# Reading a minibinder's interface, one mutation at a time

We start with a helical minibinder of 74 residues, set against a nuclear transport factor 2 family protein from Sphingobacteriaceae. Every structure and binding effect here is a model's prediction, not a laboratory measurement.

Target sequence: MTFKTVLLFFLSFGLTTGMFAQTRKPGSAQQNLSSNKQMADQAILAIRKDVQTINSKKLKKEHYTYESAGCVEEGVVDYYFDEKAIVKIVESGSIGDGSWVDEYYYQSGKVIFCFQTIVGGPAIGKVTKTEYRFYVKDGSIVKVLEGTKTIKADSKASESLQNANKIFKAYASKDFAAALCN

Starting design: MSAREIRESIAELERKVERIKSLAGGNGPFGRFAEWILKLARDNADSQPEFFISFAFSFLNSIVKKVEARAASQ

The predicted pose of the binder on its target:
């Protein structure tokens, strides 16, 4: 396993070095396990960098509003373009005293990251906020965070990927209620 | 709250979430938000059951009214 692409990802983290297995260098099986973790960590760092780059640019923004009784109140969809490509979508809405903001980030029309913020609480007292982060590589969830805690990918993660695709396609029709409320 | 009262309250909140998903569609925003409220009650049942269960009932009852009104108008 002599410094394959997976190993190069490990070196980008600048952390403990475990080497990948194959090559019959010492610790080949241990190196494979360490290299797989380093590949995932490298993918997550690359995604974070790409998202930071998107958010650092002054992008063309198109702003849309919508509502659908019994589904969403005060719905907003913002599309962000790098030249002609959609690279970010921010969708938000409310239901009673609760609200959400879903941020979707794209590379070549494929979602790479979702950031969901959900807020609710009584009019007085503590407002409760939950943040979810979904890291996506090649159409697959690589990591899910609830706040700072890593959690297991489940149906919520797959629903978020489906919604990322639905809202991306909805740019053509601008019918956001049809895309998100059914 | 006793452990029994907490379990019974969570079960009732689950029935409200099922009612909301049945009327509004499971993957729509009302269903997603209702599931989140139930999660808050479950996650805080050991430390602050009275606060989060009361909050969950208040919010889910409000959501149930909204989804029932939408269903009646269709």
């Amino acid at each position: 396993m002599t410094f394959k692409t997976v190993l190069l990802f490990f070196l980008s983290f600048g952390l403990t070095t475990g080497m990948f297995a194959q090559t019959r260098k010492p610790g080949s099986a241990q190196q494979n396990l360490s290299s797989n973790k380093q590949m995932a960590d490298q993918a997550i760092l690359a995604i974070r960098k790409d998202v930071q780059t998107i958010n650092s640019k002054k992008l063309k923004k198109e702003h849309y509003t919508y509502e659908s009784a019994g589904c969403v109140e005060e719905g907003v969809v913002d599309y962000y373009f790098d030249e002609k490509a959609i690279v970010k979508i921010v969708e938000s809405g409310s239901i009673g005293d609760g609200s959400w903001v879903d941020e979707y980030y794209y590379q070549s029309g494929k979602v790479i990251f979702c950031f969901q913020t959900i807020v609710g609480g009584p009019a007085i007292g503590k407002v409760t906020k939950t943040e979810y982060r979904f890291y996506v590589k090649d159409g697959s969830i690589v990591k899910v965070l609830e706040g700072t805690k890593t959690i297991k990918a489940d149906s919520k993660a797959s629903e978020s990927l489906q919604n990322a695709n639905k809202i991306f396609k909805a740019y053509a029709s601008k019918d956001f209620a049809a895309a998100l409320c059914n | 709250m006793s452990a029994r009262e907490i379990r019974e309250s969570i079960a009732e909140l689950e029935r409200k979430v099922e009612r909301i998903k049945s009327l509004a569609g499971g993957n729509g925003p009302f269903g997603r938000f209702a599931e989140w409220i139930l999660k808050l009650a479950r996650d805080n049942a050991d430390s602050q059951p009275e606060f989060f269960i009361s909050f969950a009932f208040s919010f889910l009852n409000s959501i149930v009214k909204k989804v029932e009104a939408r269903a009646a108008s269709q």

The binder meets the target mainly through its second and third helices. Along helix 2, its Pro29, Phe30, Phe33 and Trp36 cover a largely nonpolar surface that includes target Cys71, Ile95, Trp100 and Ile118. From helix 3, its Phe55 lies against target Gly121 and Pro122. Salt bridges join binder Arg32, Lys39 and Lys66 to target Asp102, Glu146 and Glu73, respectively.

Each step makes one mutation in the best binder so far, which we call the template.

## 1. R32S

How should R32S rank against the template in predicted binding? Below it.

Binder Arg32, on helix 2, forms a salt bridge with target Asp102. Serine is short and uncharged, so losing that pairing is a plausible cause, but the variant cannot be placed reliably enough to check. We keep the starting design.

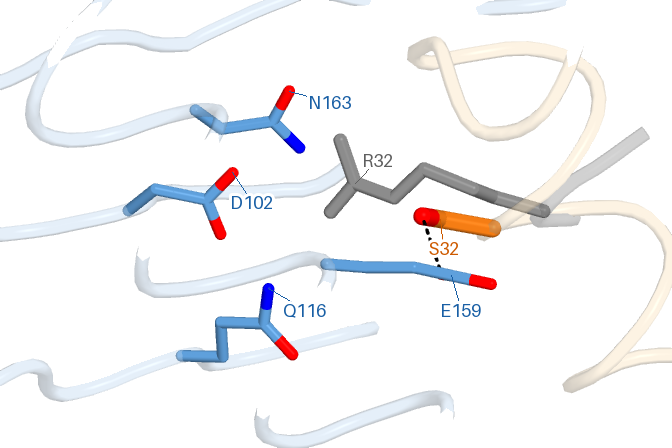
R32S, with the old side chain in gray, the new one in orange, and target Asp102, Gln116, Glu159 and Asn163 in blue. Throughout, dashed lines are the polar contacts of just the one model drawn; a bond that most other predictions lack is treated as absent in the text.

## 2. F33W

Suppose we can only afford variants expected to improve binding. Does F33W qualify? It doesn't; predicted binding goes down.

Binder Phe33, also on helix 2, rests against target Gly98 and Ile118. Tryptophan's double ring may be too bulky for that space, though the model offers no trustworthy arrangement to confirm it. The template stays.

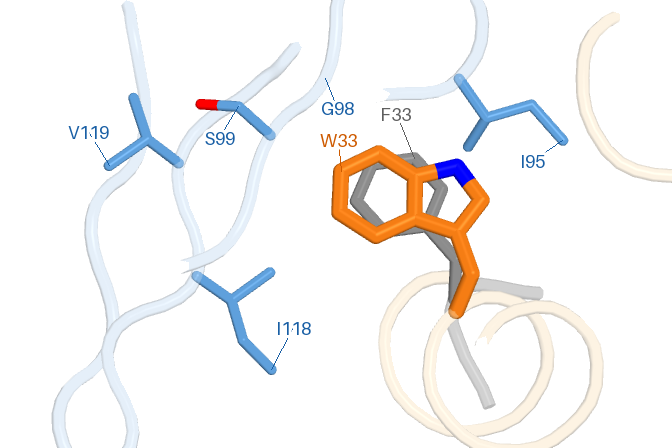
F33W beside target Ile95, Gly98 and Ile118.

## 3. D43Y

Tighter or looser binding after D43Y? Looser, the model predicts.

On helix 2, binder Asp43 sits near target Glu146, one negative charge beside another. Removing that repulsion sounds helpful, but tyrosine also brings a large ring to accommodate. The variant's position on the target is uncertain, so contacts cannot explain the result. Asp43 remains.

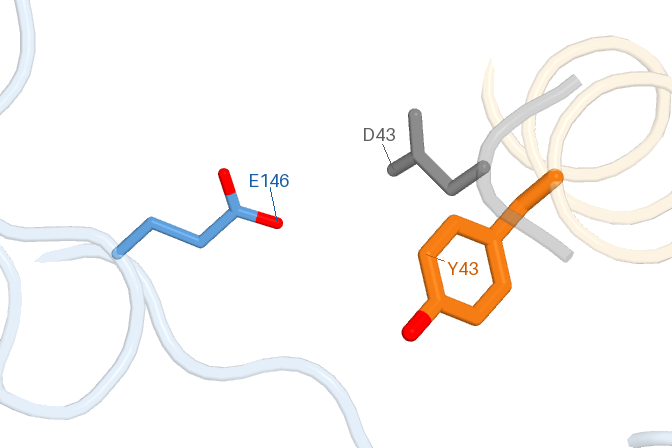
D43Y near target Glu146.

## 4. F33M

What is your view: does F33M make the binder stick better? Yes, predicted binding improves greatly.

Methionine keeps phenylalanine's contacts with target Gly98 and Ile118 and also reaches Trp100. Meanwhile binder Phe59 picks up target Gly98. A flexible, unbranched side chain can probably follow this nonpolar surface more closely than a rigid ring, which would also account for the tryptophan result. F33M enters the template.

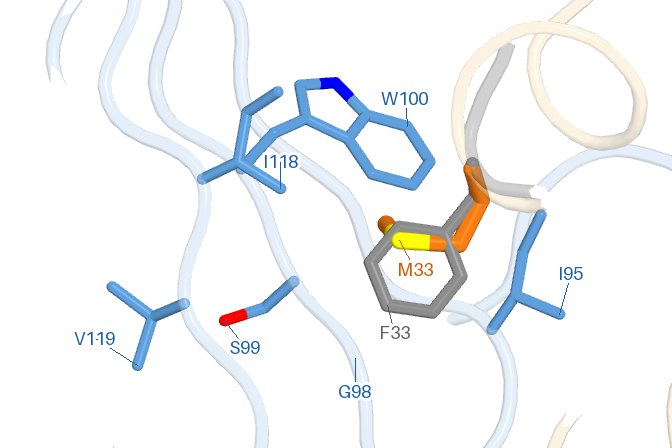
F33M among target Gly98, Trp100 and Ile118.

## 5. F55E

A colleague expects F55E to bind more poorly than the template. Does the prediction agree? Yes, and by a wide margin.

Binder Phe55, on helix 3, covers target Gly120, Gly121 and Pro122, where exposed backbone and a proline ring make a good seat for an aromatic face. Glutamate only grazes Pro122, and binder Arg70 loses its hydrogen bond to the backbone of target Ala69. Trading a broad ring for a charge that prefers water is the likely cost. We keep Phe55.

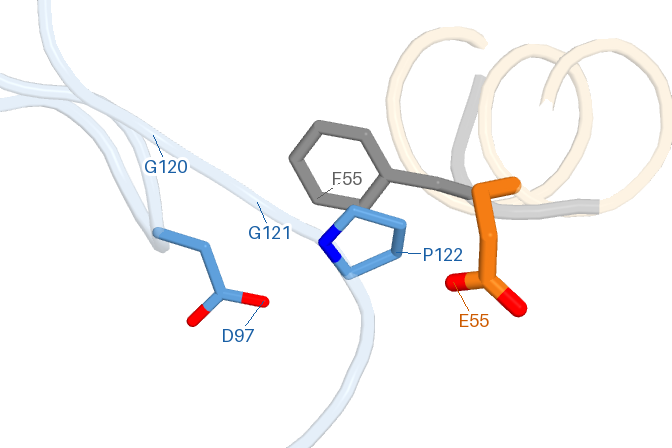
F55E beside target Asp97, Gly120, Gly121 and Pro122.

## 6. F55Y

Where would you rank F55Y against the template? About level with it in predicted binding.

Tyrosine still lies against target Gly121 and Pro122, giving up the Gly120 contact while forming a hydrogen bond to the Gly121 backbone. Binder Phe52 also meets target Pro122. The shared ring seems to be what matters, and the hydroxyl brings no clear net gain. The template is unchanged.

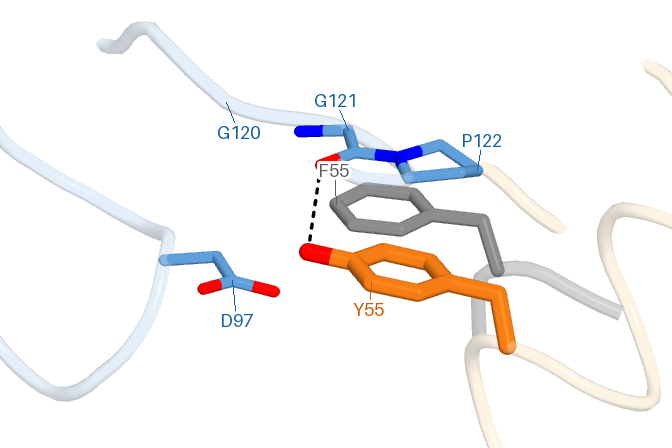
F55Y with target Gly120, Gly121 and Pro122.

## 7. P29V

If our budget covers only improvements, does P29V earn a place? It doesn't; computed binding falls sharply.

Binder Pro29 begins helix 2 and touches target Cys71, Val72 and Trp100. Valine keeps these partners and adds a hydrogen bond between its backbone and that of target Leu180, although binder Arg70 stops packing against target Gly70. These changes hardly explain so large a drop. Proline's ring restricts the backbone and may hold the start of the helix in a useful shape. Pro29 stays.

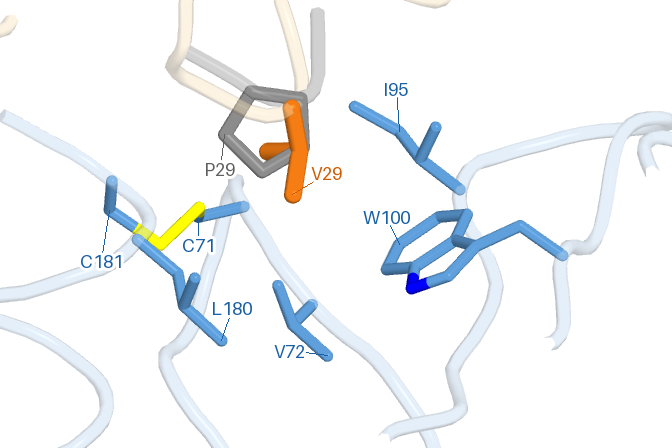
P29V among target Cys71, Val72, Trp100 and Leu180.

## 8. R70T

Does R70T tighten the grip or loosen it? Neither, really, according to the model.

Near the end of helix 3, binder Arg70 leans on target Gly70 and forms hydrogen bonds to the backbones of Ala69 and Gly70. Threonine nestles against both without those bonds. Elsewhere, binder Phe52 gains target Lys126, while binder Pro29 loses target Val72. Gains and losses appear to cancel, and we retain arginine.

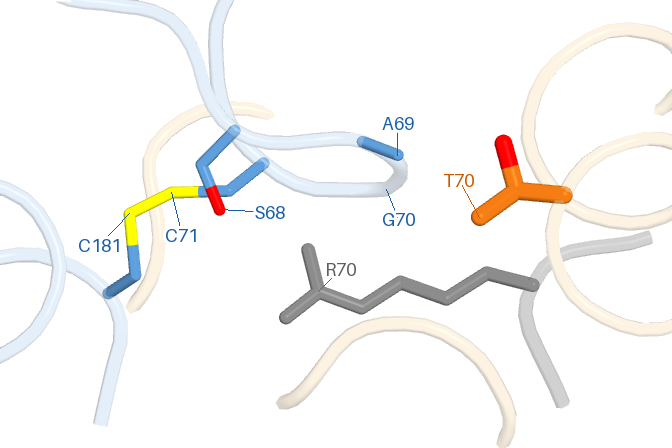
R70T near target Ser68, Ala69 and Gly70.

## 9. F55S

Would you expect F55S to help the binder hold on? No, it makes predicted binding worse.

Serine still reaches target Pro122 but gives up Gly120 and Gly121. A small polar group apparently cannot replace the ring's broad face, in keeping with tyrosine being tolerated here and glutamate faring badly. The template keeps phenylalanine.

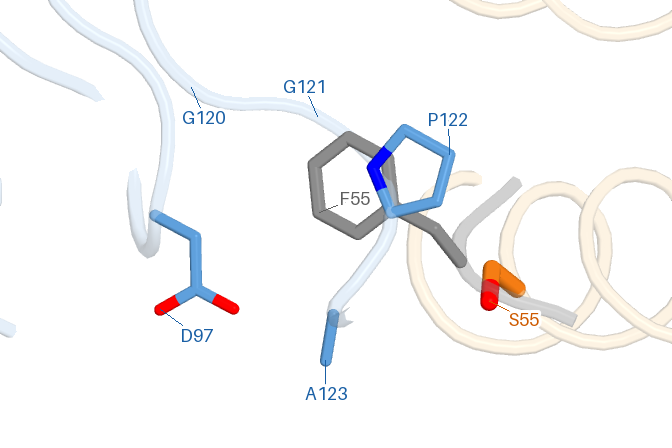
F55S alongside target Gly120, Gly121, Pro122 and Ala123.

## 10. G28T

Is it true, as someone might argue, that G28T weakens binding? No, this variant is predicted to bind more strongly.

Binder Gly28, in the loop before helix 2, only brushes target Leu180. Threonine supplies a side chain that settles against target Cys181, and neighboring binder Asn27 gains a hydrogen bond to the backbone of target Glu159. The added contact may help, as may a less floppy loop. G28T joins F33M in the template.

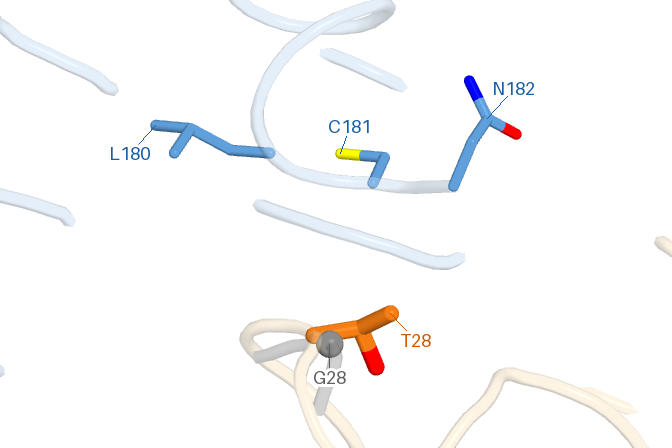
G28T next to target Leu180, Cys181 and Asn182.

## 11. F30A

Does F30A belong above, below or level with the template? Above it, in modelled binding.

Early in helix 2, binder Phe30 presses against target Gly70, Cys71 and Ile95, whereas alanine scarcely reaches Gly70 and Ile95. But look at the rest of the binder: Thr28 gains target Asn182, Met33 gains target Ile95, and Arg70 trades a hydrogen bond to the target's Gly70 backbone for one to Ser68. Removing the ring may let these other residues seat themselves better. We carry F30A forward.

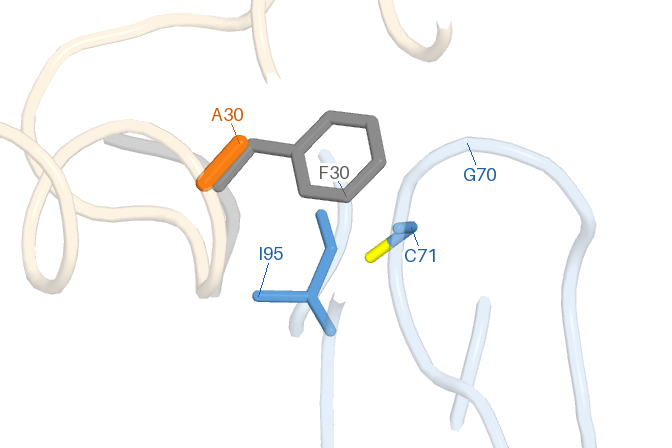
F30A facing target Gly70, Cys71 and Ile95.

## 12. P29V

With Thr28 and Ala30 now flanking it, does P29V qualify as an improvement worth paying for? It doesn't; predicted binding drops.

Valine keeps proline's contacts with target Cys71, Val72 and Trp100 and adds Ile95, while binder Met33 loses target Ser99. Again the contacts give no clear explanation. Valine has now fallen short in two settings, which supports the idea that proline matters for backbone shape. The template stands.

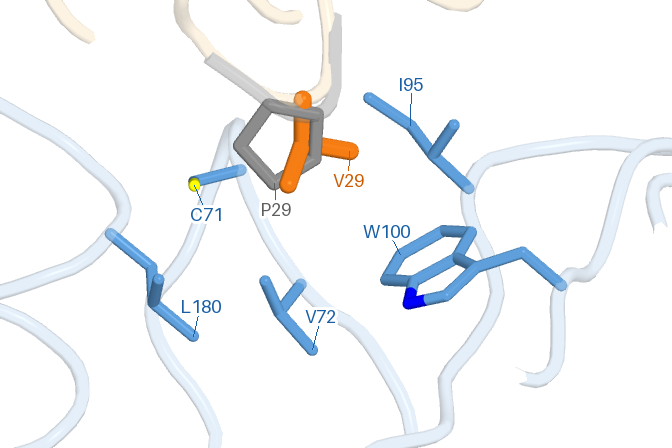
P29V with target Cys71, Val72, Ile95 and Trp100.

## 13. F55Y

On the present template, is binding tighter or looser with F55Y? Neither; the prediction hardly moves.

As before, tyrosine stays against target Gly121 and Pro122, exchanging the Gly120 contact for a hydrogen bond to the Gly121 backbone. Either ring seems to serve this patch, and we leave phenylalanine in place.

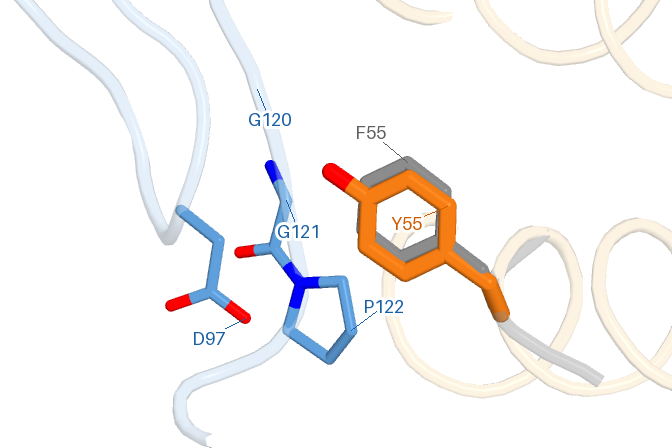
F55Y near target Asp97, Gly120, Gly121 and Pro122.

## 14. F51W

What do you make of F51W: does the binder stick better? No, predicted binding stays roughly where it was.

In the template, binder Phe51 on helix 3 contacts target Pro122 and Lys126. Tryptophan merely skims Lys126 and Thr128, and binder Met33 loses target Ser99. Since this thinner packing costs little, position 51 is probably a minor contributor. The mutation is not kept.

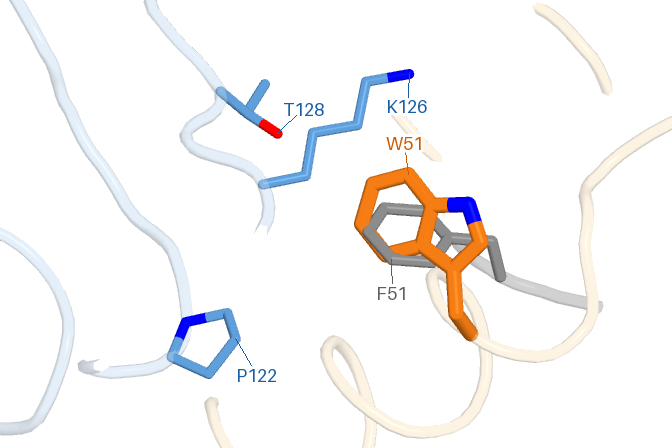
F51W beside target Pro122, Lys126 and Thr128.

## 15. R32T

Your neighbor thinks R32T binds more poorly than the template. Is that so? No, computed binding is comparable.

In this template, binder Arg32 no longer pairs with target Asp102 and makes only glancing contact with Gln116, Glu159 and Asn163. Threonine just brushes target Lys156. There seems to be little left to lose, which may explain the contrast with R32S, although both the replacement and the template differ. Arg32 stays.

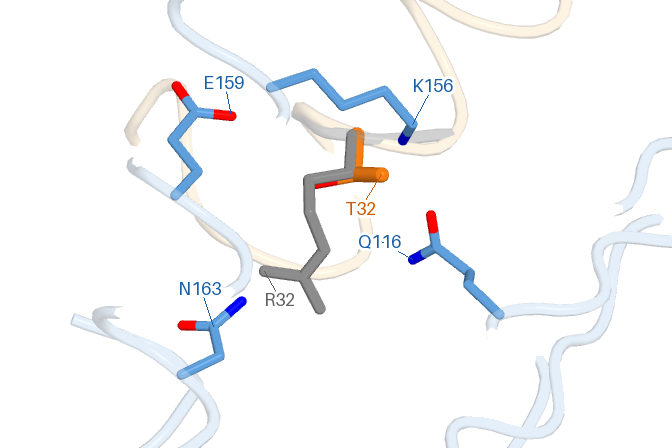
R32T among target Gln116, Lys156, Glu159 and Asn163.

## 16. A30E

How does A30E rank against the template? About level in predicted binding.

Where alanine lightly touches target Gly70 and Ile95, glutamate lies against Cys71, and binder Lys66 gains target Ile95. In exchange, binder Met33 loses target Ser99, and binder Arg70 loses its hydrogen bonds to target Ser68 and Ala69. A flexible side chain may be easier to accommodate here than the original ring, yet it offers no net benefit over alanine. We keep Ala30.

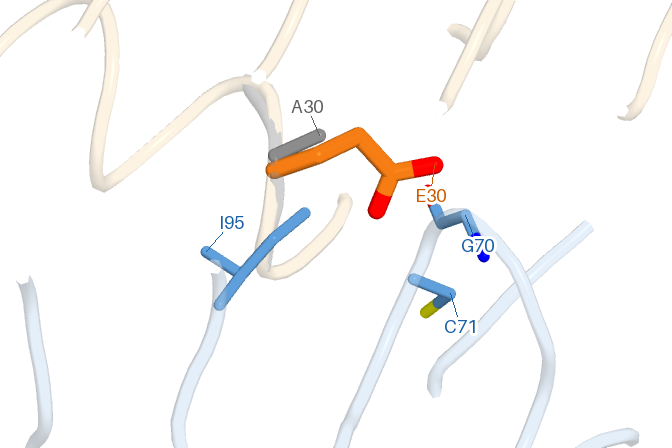
A30E next to target Gly70, Cys71 and Ile95.

## The resulting design

The best design of the series carries G28T, F30A and F33M. It is predicted to bind far better than the start, and its interface is modelled with confidence.

Final sequence: MSAREIRESIAELERKVERIKSLAGGNTPAGRMAEWILKLARDNADSQPEFFISFAFSFLNSIVKKVEARAASQ

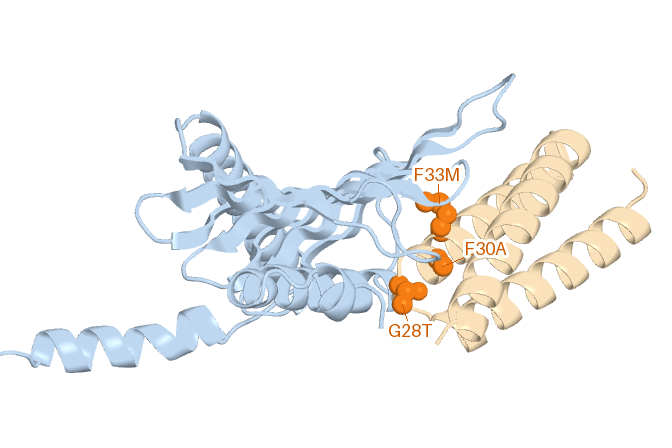
The whole final complex, with the target in pale blue, the binder in pale orange, and the side chains changed by G28T, F30A and F33M as orange spheres.

## What does this target want from a binder?

The predictions favor a close fit around the start of helix 2. Binder position 33 does best with flexible, nonpolar methionine against target Gly98, Trp100 and Ile118. Position 29 prefers proline to valine, position 28 prefers threonine to glycine, and position 30 accepts alanine or glutamate. On helix 3, position 55 calls for an aromatic ring, phenylalanine or tyrosine, over target Gly121 and Pro122.

Binder Trp36 spreads across target Ile118, Val119, Gly120, Thr128 and Thr130, and binder Lys39 and Lys66 keep their salt bridges, though no step tests their importance. Positions 32, 51 and 70 each tolerate a substitution once Met33 is present.

The predictions argue against bulky rings at binder positions 30 and 33, tyrosine at 43, and glutamate or serine at 55. They also suggest caution in shortening Arg32 when it pairs with target Asp102. Above all, they favor side chains that suit the whole interface, even when that means fewer contacts of their own.